Researcher: The target is small ribosomal subunit protein bS6 from a Spirochaetota bacterium. The site covers a face of its beta sheet and neighbouring loops, and the binder is a nanobody.

Target sequence: MNKYELIVILRPSDKLESLKEKVREILKKNQVVIESDDPWGIRSLAYTIDRANDGYYEYFIAQINPTAVSNIIAEFRLQPDILRYLFVKLPTLSKTA

Starting nanobody: EVQLVESGGGLVQPGGSLRLSCTTSTSDFIIVIAGWYRQAPGKQRELVASIYRSGEIVYADSMKGRFTISRDNARNTVFLEMNNLTTEDTAVYYCNALLLDGGADFEHYWGQGTQVTVSS

The predicted pose of the binder on its target:
Amino acid sequence: MNKYELIVILRPSDKLESLKEKVREILKKNQVVIESDDPWGIRSLAYTIDRANDGYYEYFIAQINPTAVSNIIAEFRLQPDILRYLFVKLPTLSKTA
Amino acid sequence: EVQLVESGGGLVQPGGSLRLSCTTSTSDFIIVIAGWYRQAPGKQRELVASIYRSGEIVYADSMKGRFTISRDNARNTVFLEMNNLTTEDTAVYYCNALLLDGGADFEHYWGQGTQVTVSS
């Protein structure tokens, strides 16, 4: 398990709530442990993404097995209303000055 | 188009301090990972520090204890506080950031740089 930041951008349609649940279902199926969940809400996009001018943003900090990341991405790609996703692996030890 | 904008450079005497700032030109882009790099004349660009949106920080080993990186997510701004400056800190300082919502792919952007000059 490694610690990740995960940001998803979802199409803000009438199916948004079911899509949020689908995202969480995919994460749970892949044994992801969500440490925090920060919904940023609907925001304007700087560029149109797949004909969307707005996106619903959600920010997670989560423990994810590195071997599961490719499976999660493959499942996200099956959902056309998931506009963007970004996995950022956090360092194992925090370093401060 | 989005740009990273550095500020806060200038001329300072040895032992002095400066605070560098880096922000986006528009508020629609979110800084995910940001870092400060520097390049002295005739040298390779080197990492000074990086900061994640979580607040986790990586410093280059040579920079520990003298420089502090921080961020203000509400202002979409990253800072570098530099203390006890010496002439060896003279360089152009660059901001680099991974921006969210920067087009079809997530990309790292560079600022144009801000000059820091330490001389008596």

Modeller: Every structure and outcome here is a computed prediction, not a measurement. Numbering runs sequentially along each chain rather than following an antibody scheme. Each step mutates the best design so far and is compared with it.

Researcher: Do I30T, Y52L, S54P and I57L improve recognition of the target?

Modeller: No, predicted recognition worsens, and no reliable pose emerges. In CDR1, I30 lay against target W40, R43 and Y57; in CDR2, Y52 covered target V88, L90 and P91. Smaller side chains may cover less, and proline cannot donate the backbone hydrogen bond that S54 gave target E5.

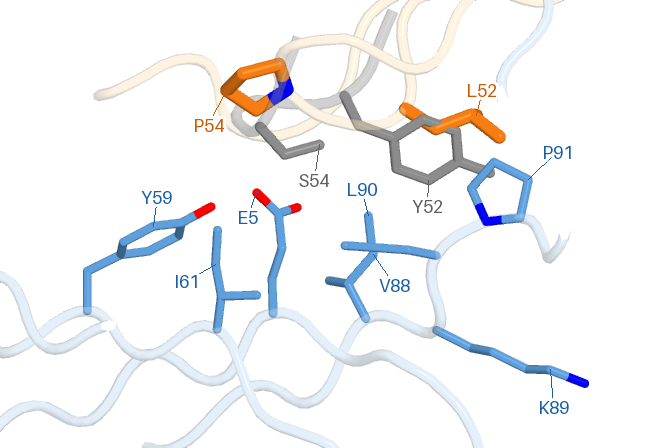
Y52L and S54P overlaid on the earlier pose near target E5, V88 and P91, with old side chains gray, new ones orange and target residues blue. Dashes in these pictures mark polar contacts in a single prediction; the text counts only contacts that most of the models share.

Researcher: How does predicted affinity change with F29I and A104W?

Modeller: It falls, leaving the placement uncertain. F29 rested on target A46 and Y47, while A104 in CDR3 grazed target R84. Losing one ring or accommodating another could be responsible.

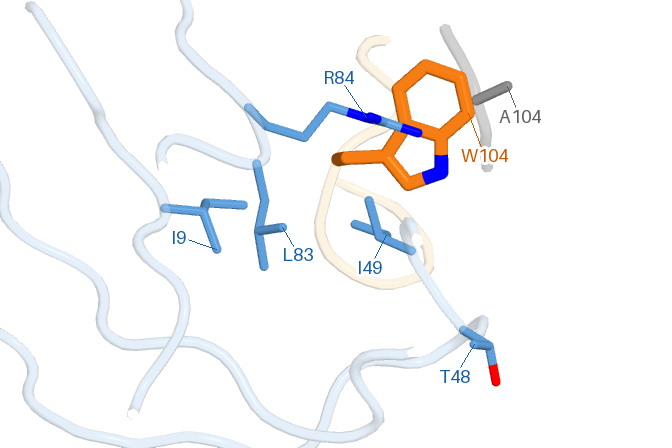
A104W overlaid on the earlier pose near target I9, I49 and R84.

Researcher: Are F29V, I33Y, E56V and I57T likely to reinforce the interaction?

Modeller: No, it is predicted to stay about the same, so the starting design remains. V29 loses its loop contacts, and Y33 meets target V88 as isoleucine did. V56 trades a salt bridge with target K3 for packing against P91. T57 reaches target K95, and S54 gains a hydrogen bond to target E5. Gains and losses may cancel.

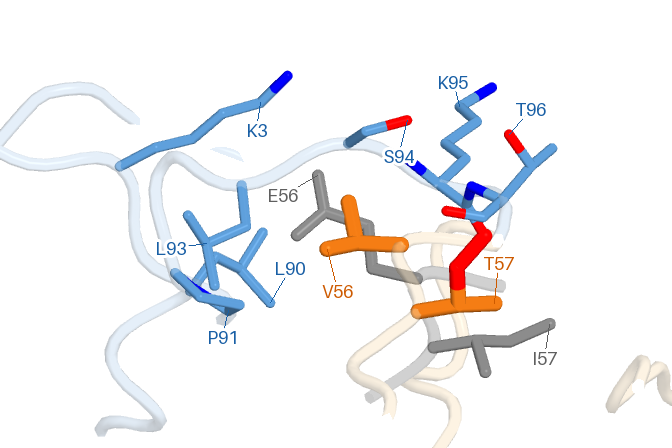
E56V and I57T beside target K3, P91 and K95.

Researcher: Do Y52I, S54R, D101S and F106L improve recognition?

Modeller: No, modelled recognition worsens, without a dependable pose. The binder gives up two rings, Y52 over target V88, L90 and P91, and F106 over target R84 and L86. Arginine may also crowd the space beside target E5 and I61.

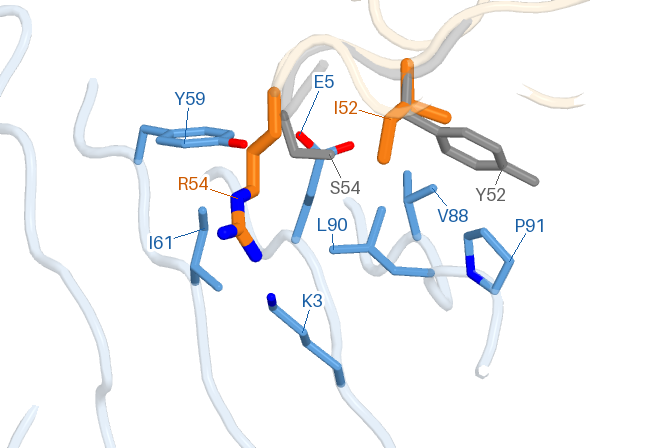
Y52I and S54R overlaid on the earlier pose near target E5, I61 and L90.

Researcher: What happens to predicted affinity with D28S, R53Q, I57L and F106L?

Modeller: It falls, and the new contacts are unclear. D28 touched target A46, and R53 lay on target W40. Arginine's flat, charged end suits an aromatic face, so glutamine may substitute poorly, though the F106 ring also disappears.

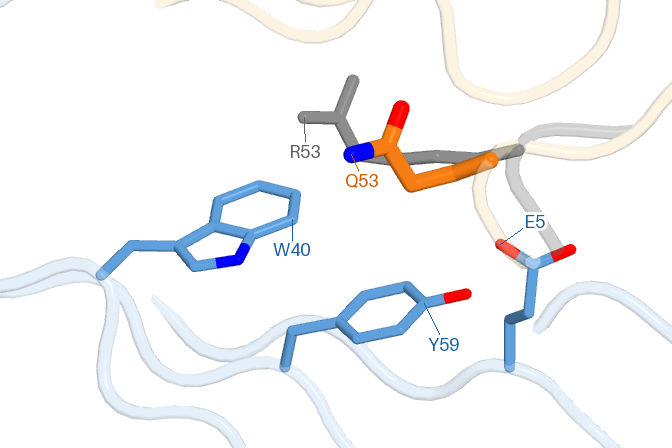
R53Q beside target E5, W40 and Y59.

Researcher: Should R53K, S54G, I57L and D101I reinforce the interaction?

Modeller: No, they are expected to undermine it, and no pose is convincing. R53, S54 and D101 contacted target W40, E5 and A46 respectively. Lysine keeps the charge without arginine's shape, but no single cause can be separated.

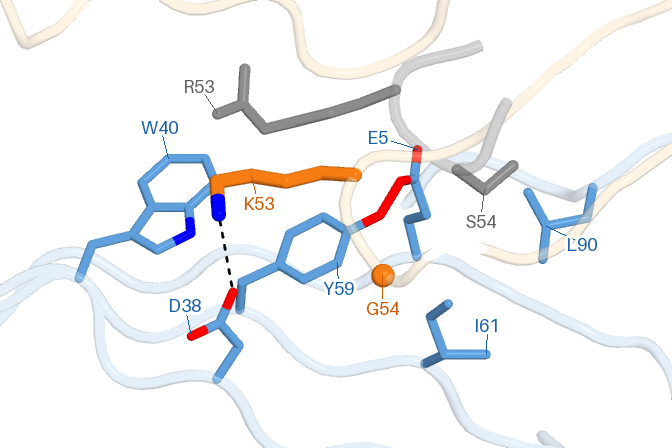
R53K and S54G beside target E5, W40 and I61.

Researcher: Do L100I and G102D improve recognition?

Modeller: Yes, predicted recognition improves greatly, and both carry forward in the best design so far. I100 keeps contact with target I7 but leaves target Y57. Where G102 only brushed target Y47, D102 nestles against target A46 with a hydrogen bond between backbones. Binder D105 gains a hydrogen bond to target Y47 and a salt bridge with target R84, while F29 leaves target A46. Replacing flexible glycine and adding a beta-branched residue may settle CDR3, but neither mutation earns the credit alone.

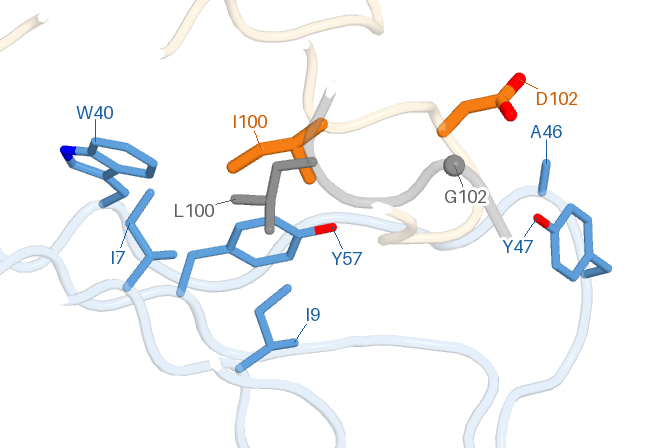
L100I and G102D beside target I7, A46, Y47 and Y57.

Researcher: Describe the change in predicted affinity from D101L and F106L.

Modeller: It falls sharply, with no trustworthy placement. D101 only skimmed the target, whereas F106 spanned target R84, Y85 and L86. Leucine may cover that strand less well than a flat ring.

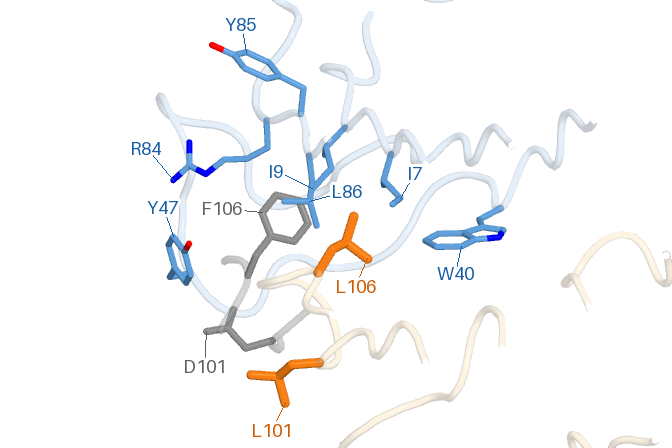
F106L and D101L near target Y47, R84 and L86.

Researcher: Are D28S, R53L, E56L and L98F likely to strengthen the interaction?

Modeller: No, it is predicted to weaken greatly, and the pose becomes doubtful. D28 had a backbone hydrogen bond to target R43, and L98 grazed target L86. R53 lay against target W40 and Y59, and E56 paired with target K3. The leucines remove both charges, and the ring at 98 might not fit.

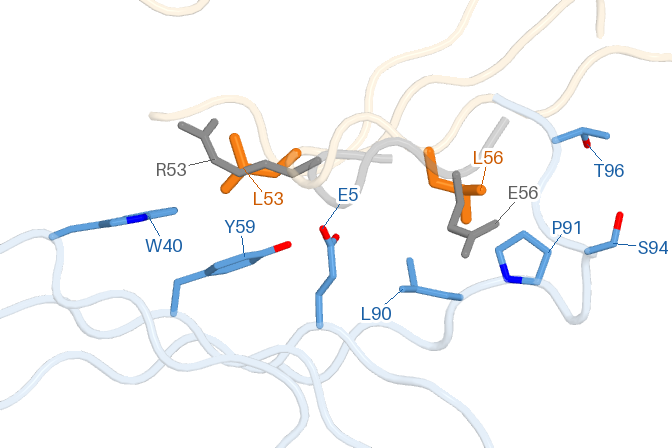
E56L and R53L near target W40, Y59 and P91.

Researcher: Do Y59M and G103V improve recognition?

Modeller: No, modelled recognition is essentially unaffected, so neither is kept. Binder position 59 makes no lasting contact either way. V103, like glycine, only brushes the surface around target I49. The hydrogen bond from D105 to target Y47 disappears, suggesting it is dispensable.

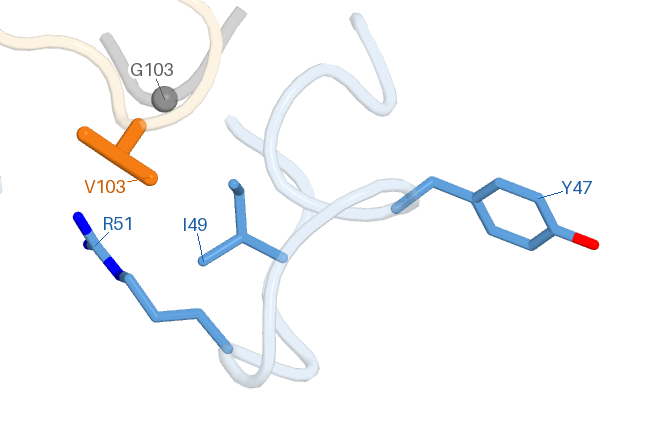
G103V beside target Y47, I49 and R51.

Researcher: How does predicted affinity respond to D28E, S54T, Y59F and D102E?

Modeller: It drops steeply, with no clear binding arrangement. The S54 backbone bonded to target E5 and Y59, and the D102 backbone to target A46. The mutations are conservative, but an added methyl or a longer side chain might disturb such close approaches.

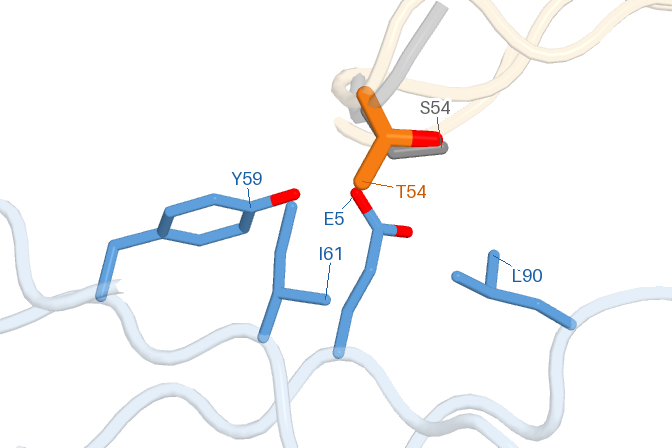
S54T overlaid on the earlier pose near target E5, Y59 and I61.

Researcher: Would S27Q and A104L reinforce the interaction?

Modeller: No, they are predicted to undermine it badly, leaving the pose unresolved. S27 grazed target R43, while A104 lightly touched target I9, L45, I49, Y57 and R84. Together with the A104W variant, this suggests limited room at 104, although neither mutation appears alone.

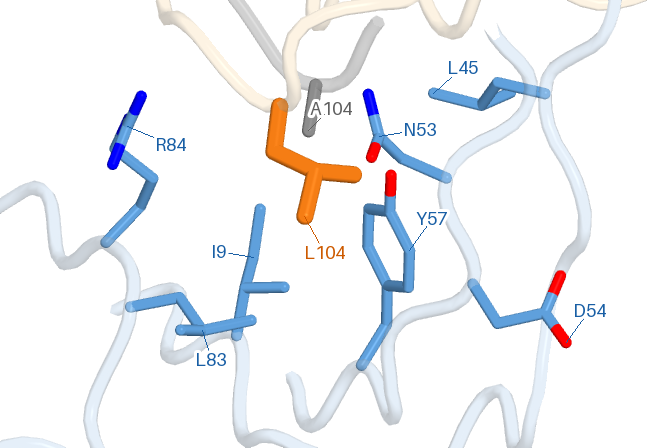
A104L among target I9, L45, Y57 and R84.

Researcher: Do S27N, R53S, D102E and G103R give better recognition?

Modeller: No, predicted recognition is far worse, and the new contacts cannot be assigned. Serine is probably too short to replace R53 on target W40 and Y59. The D102 contact with target A46 may also suffer.

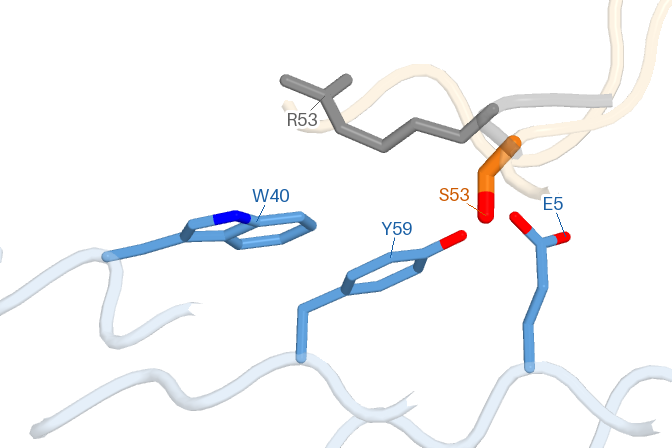
R53S overlaid on the earlier pose near target E5, W40 and Y59.

Researcher: What do V32I, R53K, I57T and I100L do to predicted affinity?

Modeller: It falls a long way. I32 still meets target I7. K53 keeps the aromatic contacts but loses the backbone bond to target E5, and L100 shifts from target I7 to Y57. Binder I30 leaves target R43 and Y57, and D105 loses its bond to target Y47. New contacts from T57 to target S94 and F106 to target I7 apparently cannot compensate.

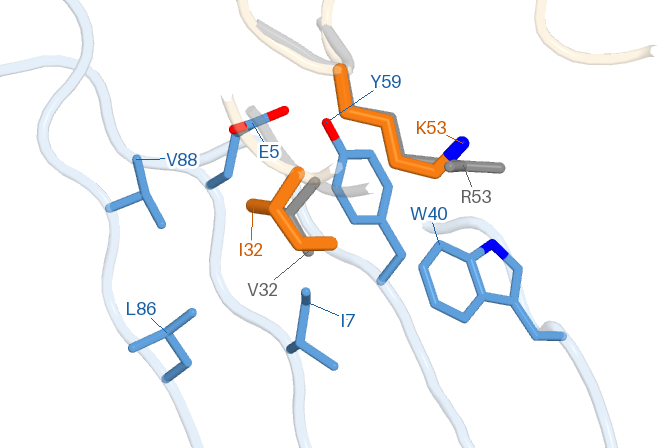
R53K and V32I beside target E5, I7 and W40.

Researcher: Is the interaction likely to be reinforced by E56L, Y59W, I100R and A104N?

Modeller: No, it is expected to be much weaker, and no credible pose remains. The salt bridge from E56 to target K3 becomes impossible. Arginine puts charge where I100 met nonpolar target I7, and asparagine enlarges position 104; either could be costly.

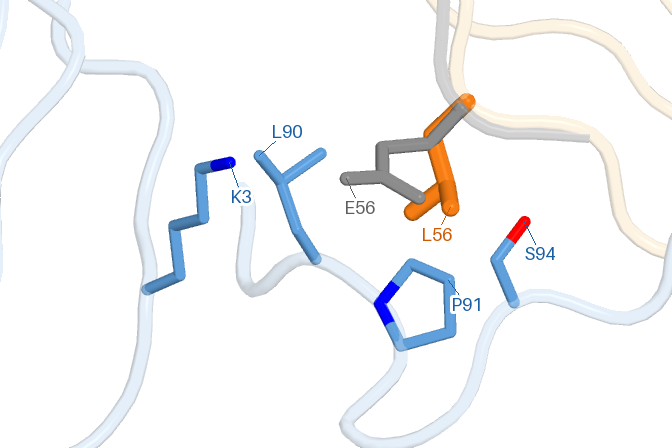
E56L overlaid on the earlier pose near target K3, L90 and P91.

Researcher: Do L98Q and F106W improve recognition?

Modeller: No, computed recognition worsens greatly, with the placement in doubt. Glutamine brings polarity where L98 grazed target L86. Tryptophan stays aromatic but may be too large for the seat F106 had on target R84, Y85 and L86.

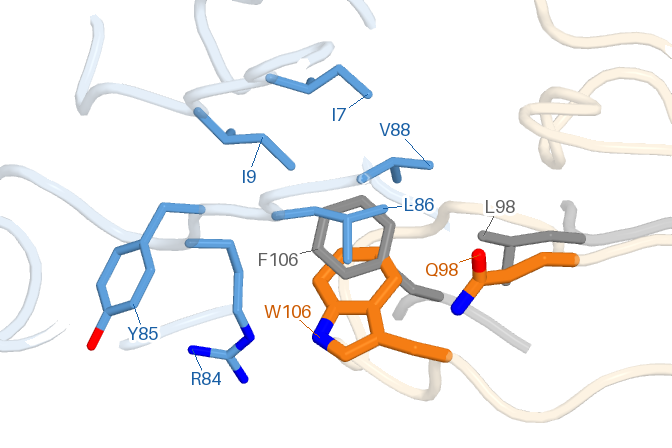
F106W and L98Q beside target R84, Y85 and L86.

Researcher: Describe the change in predicted affinity from F29V, E56V, I57T and D105E.

Modeller: It rises, and all four are kept. F29 had no stable contact, and V29 only grazes target R43. V56 gives up the salt bridge to target K3 and sits against P91 and S94. T57 hydrogen-bonds to the backbone of target K95 through both backbone and hydroxyl, where isoleucine hardly touched. E105 keeps the salt bridge with target R84 but loses the bond to Y47. Elsewhere, S54 gains a hydrogen bond to target E5, and I100 reaches target Y57. The first three mutations also appeared with I33Y without benefit, so context may matter.

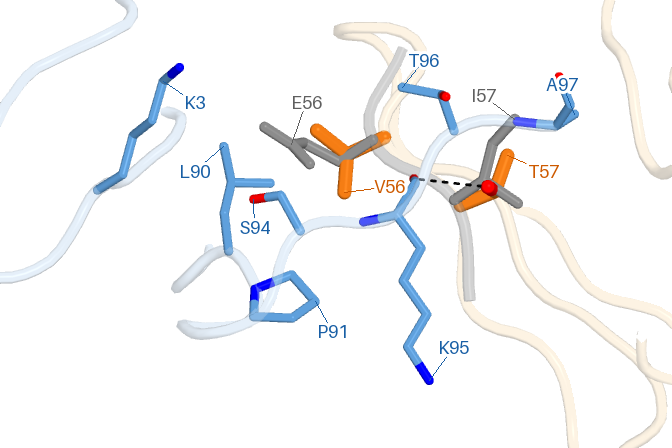
E56V and I57T beside target P91, S94 and K95.

Researcher: Which design is best overall?

Modeller: The one carrying F29V, E56V, I57T, L100I, G102D and D105E. It is predicted to bind far better than the start, with moderate confidence in its interface.

Final nanobody: EVQLVESGGGLVQPGGSLRLSCTTSTSDVIIVIAGWYRQAPGKQRELVASIYRSGVTVYADSMKGRFTISRDNARNTVFLEMNNLTTEDTAVYYCNALLIDDGAEFEHYWGQGTQVTVSS

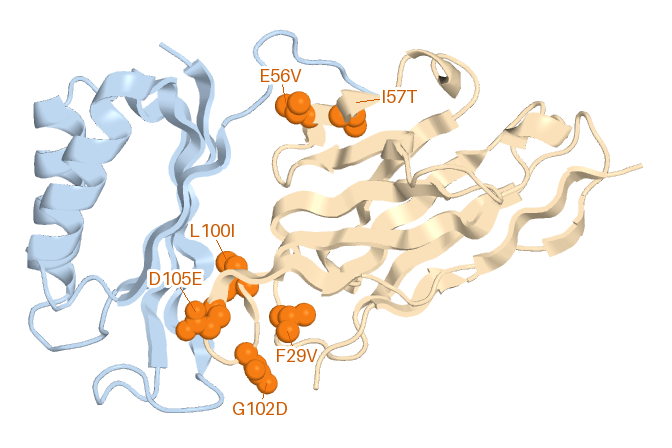
The final complex, with the target pale blue, the binder pale orange and side chains that differ from the start as orange spheres.

Researcher: What does this target want from a binder?

Modeller: The predictions favor hydrophobic cover of the sheet: I30 on target W40 and Y57, V32 and I100 on target I7, and I33 and aromatic Y52 on target V88. They also favor arginine at 53 against target W40 and Y59, serine at 54 bonding to target E5, and phenylalanine at 106 along target R84 to L86.

Around the edges, the preferred design has aspartate at 102 meeting the backbone of target A46, an acid at 105 for target R84, valine at 56 on target P91, and threonine at 57 bonding to target K95. The predictions discourage bulk at 104, charge at 100, and even conservative replacement of R53, S54, D102 or F106, though each warning rests on mutations made in groups.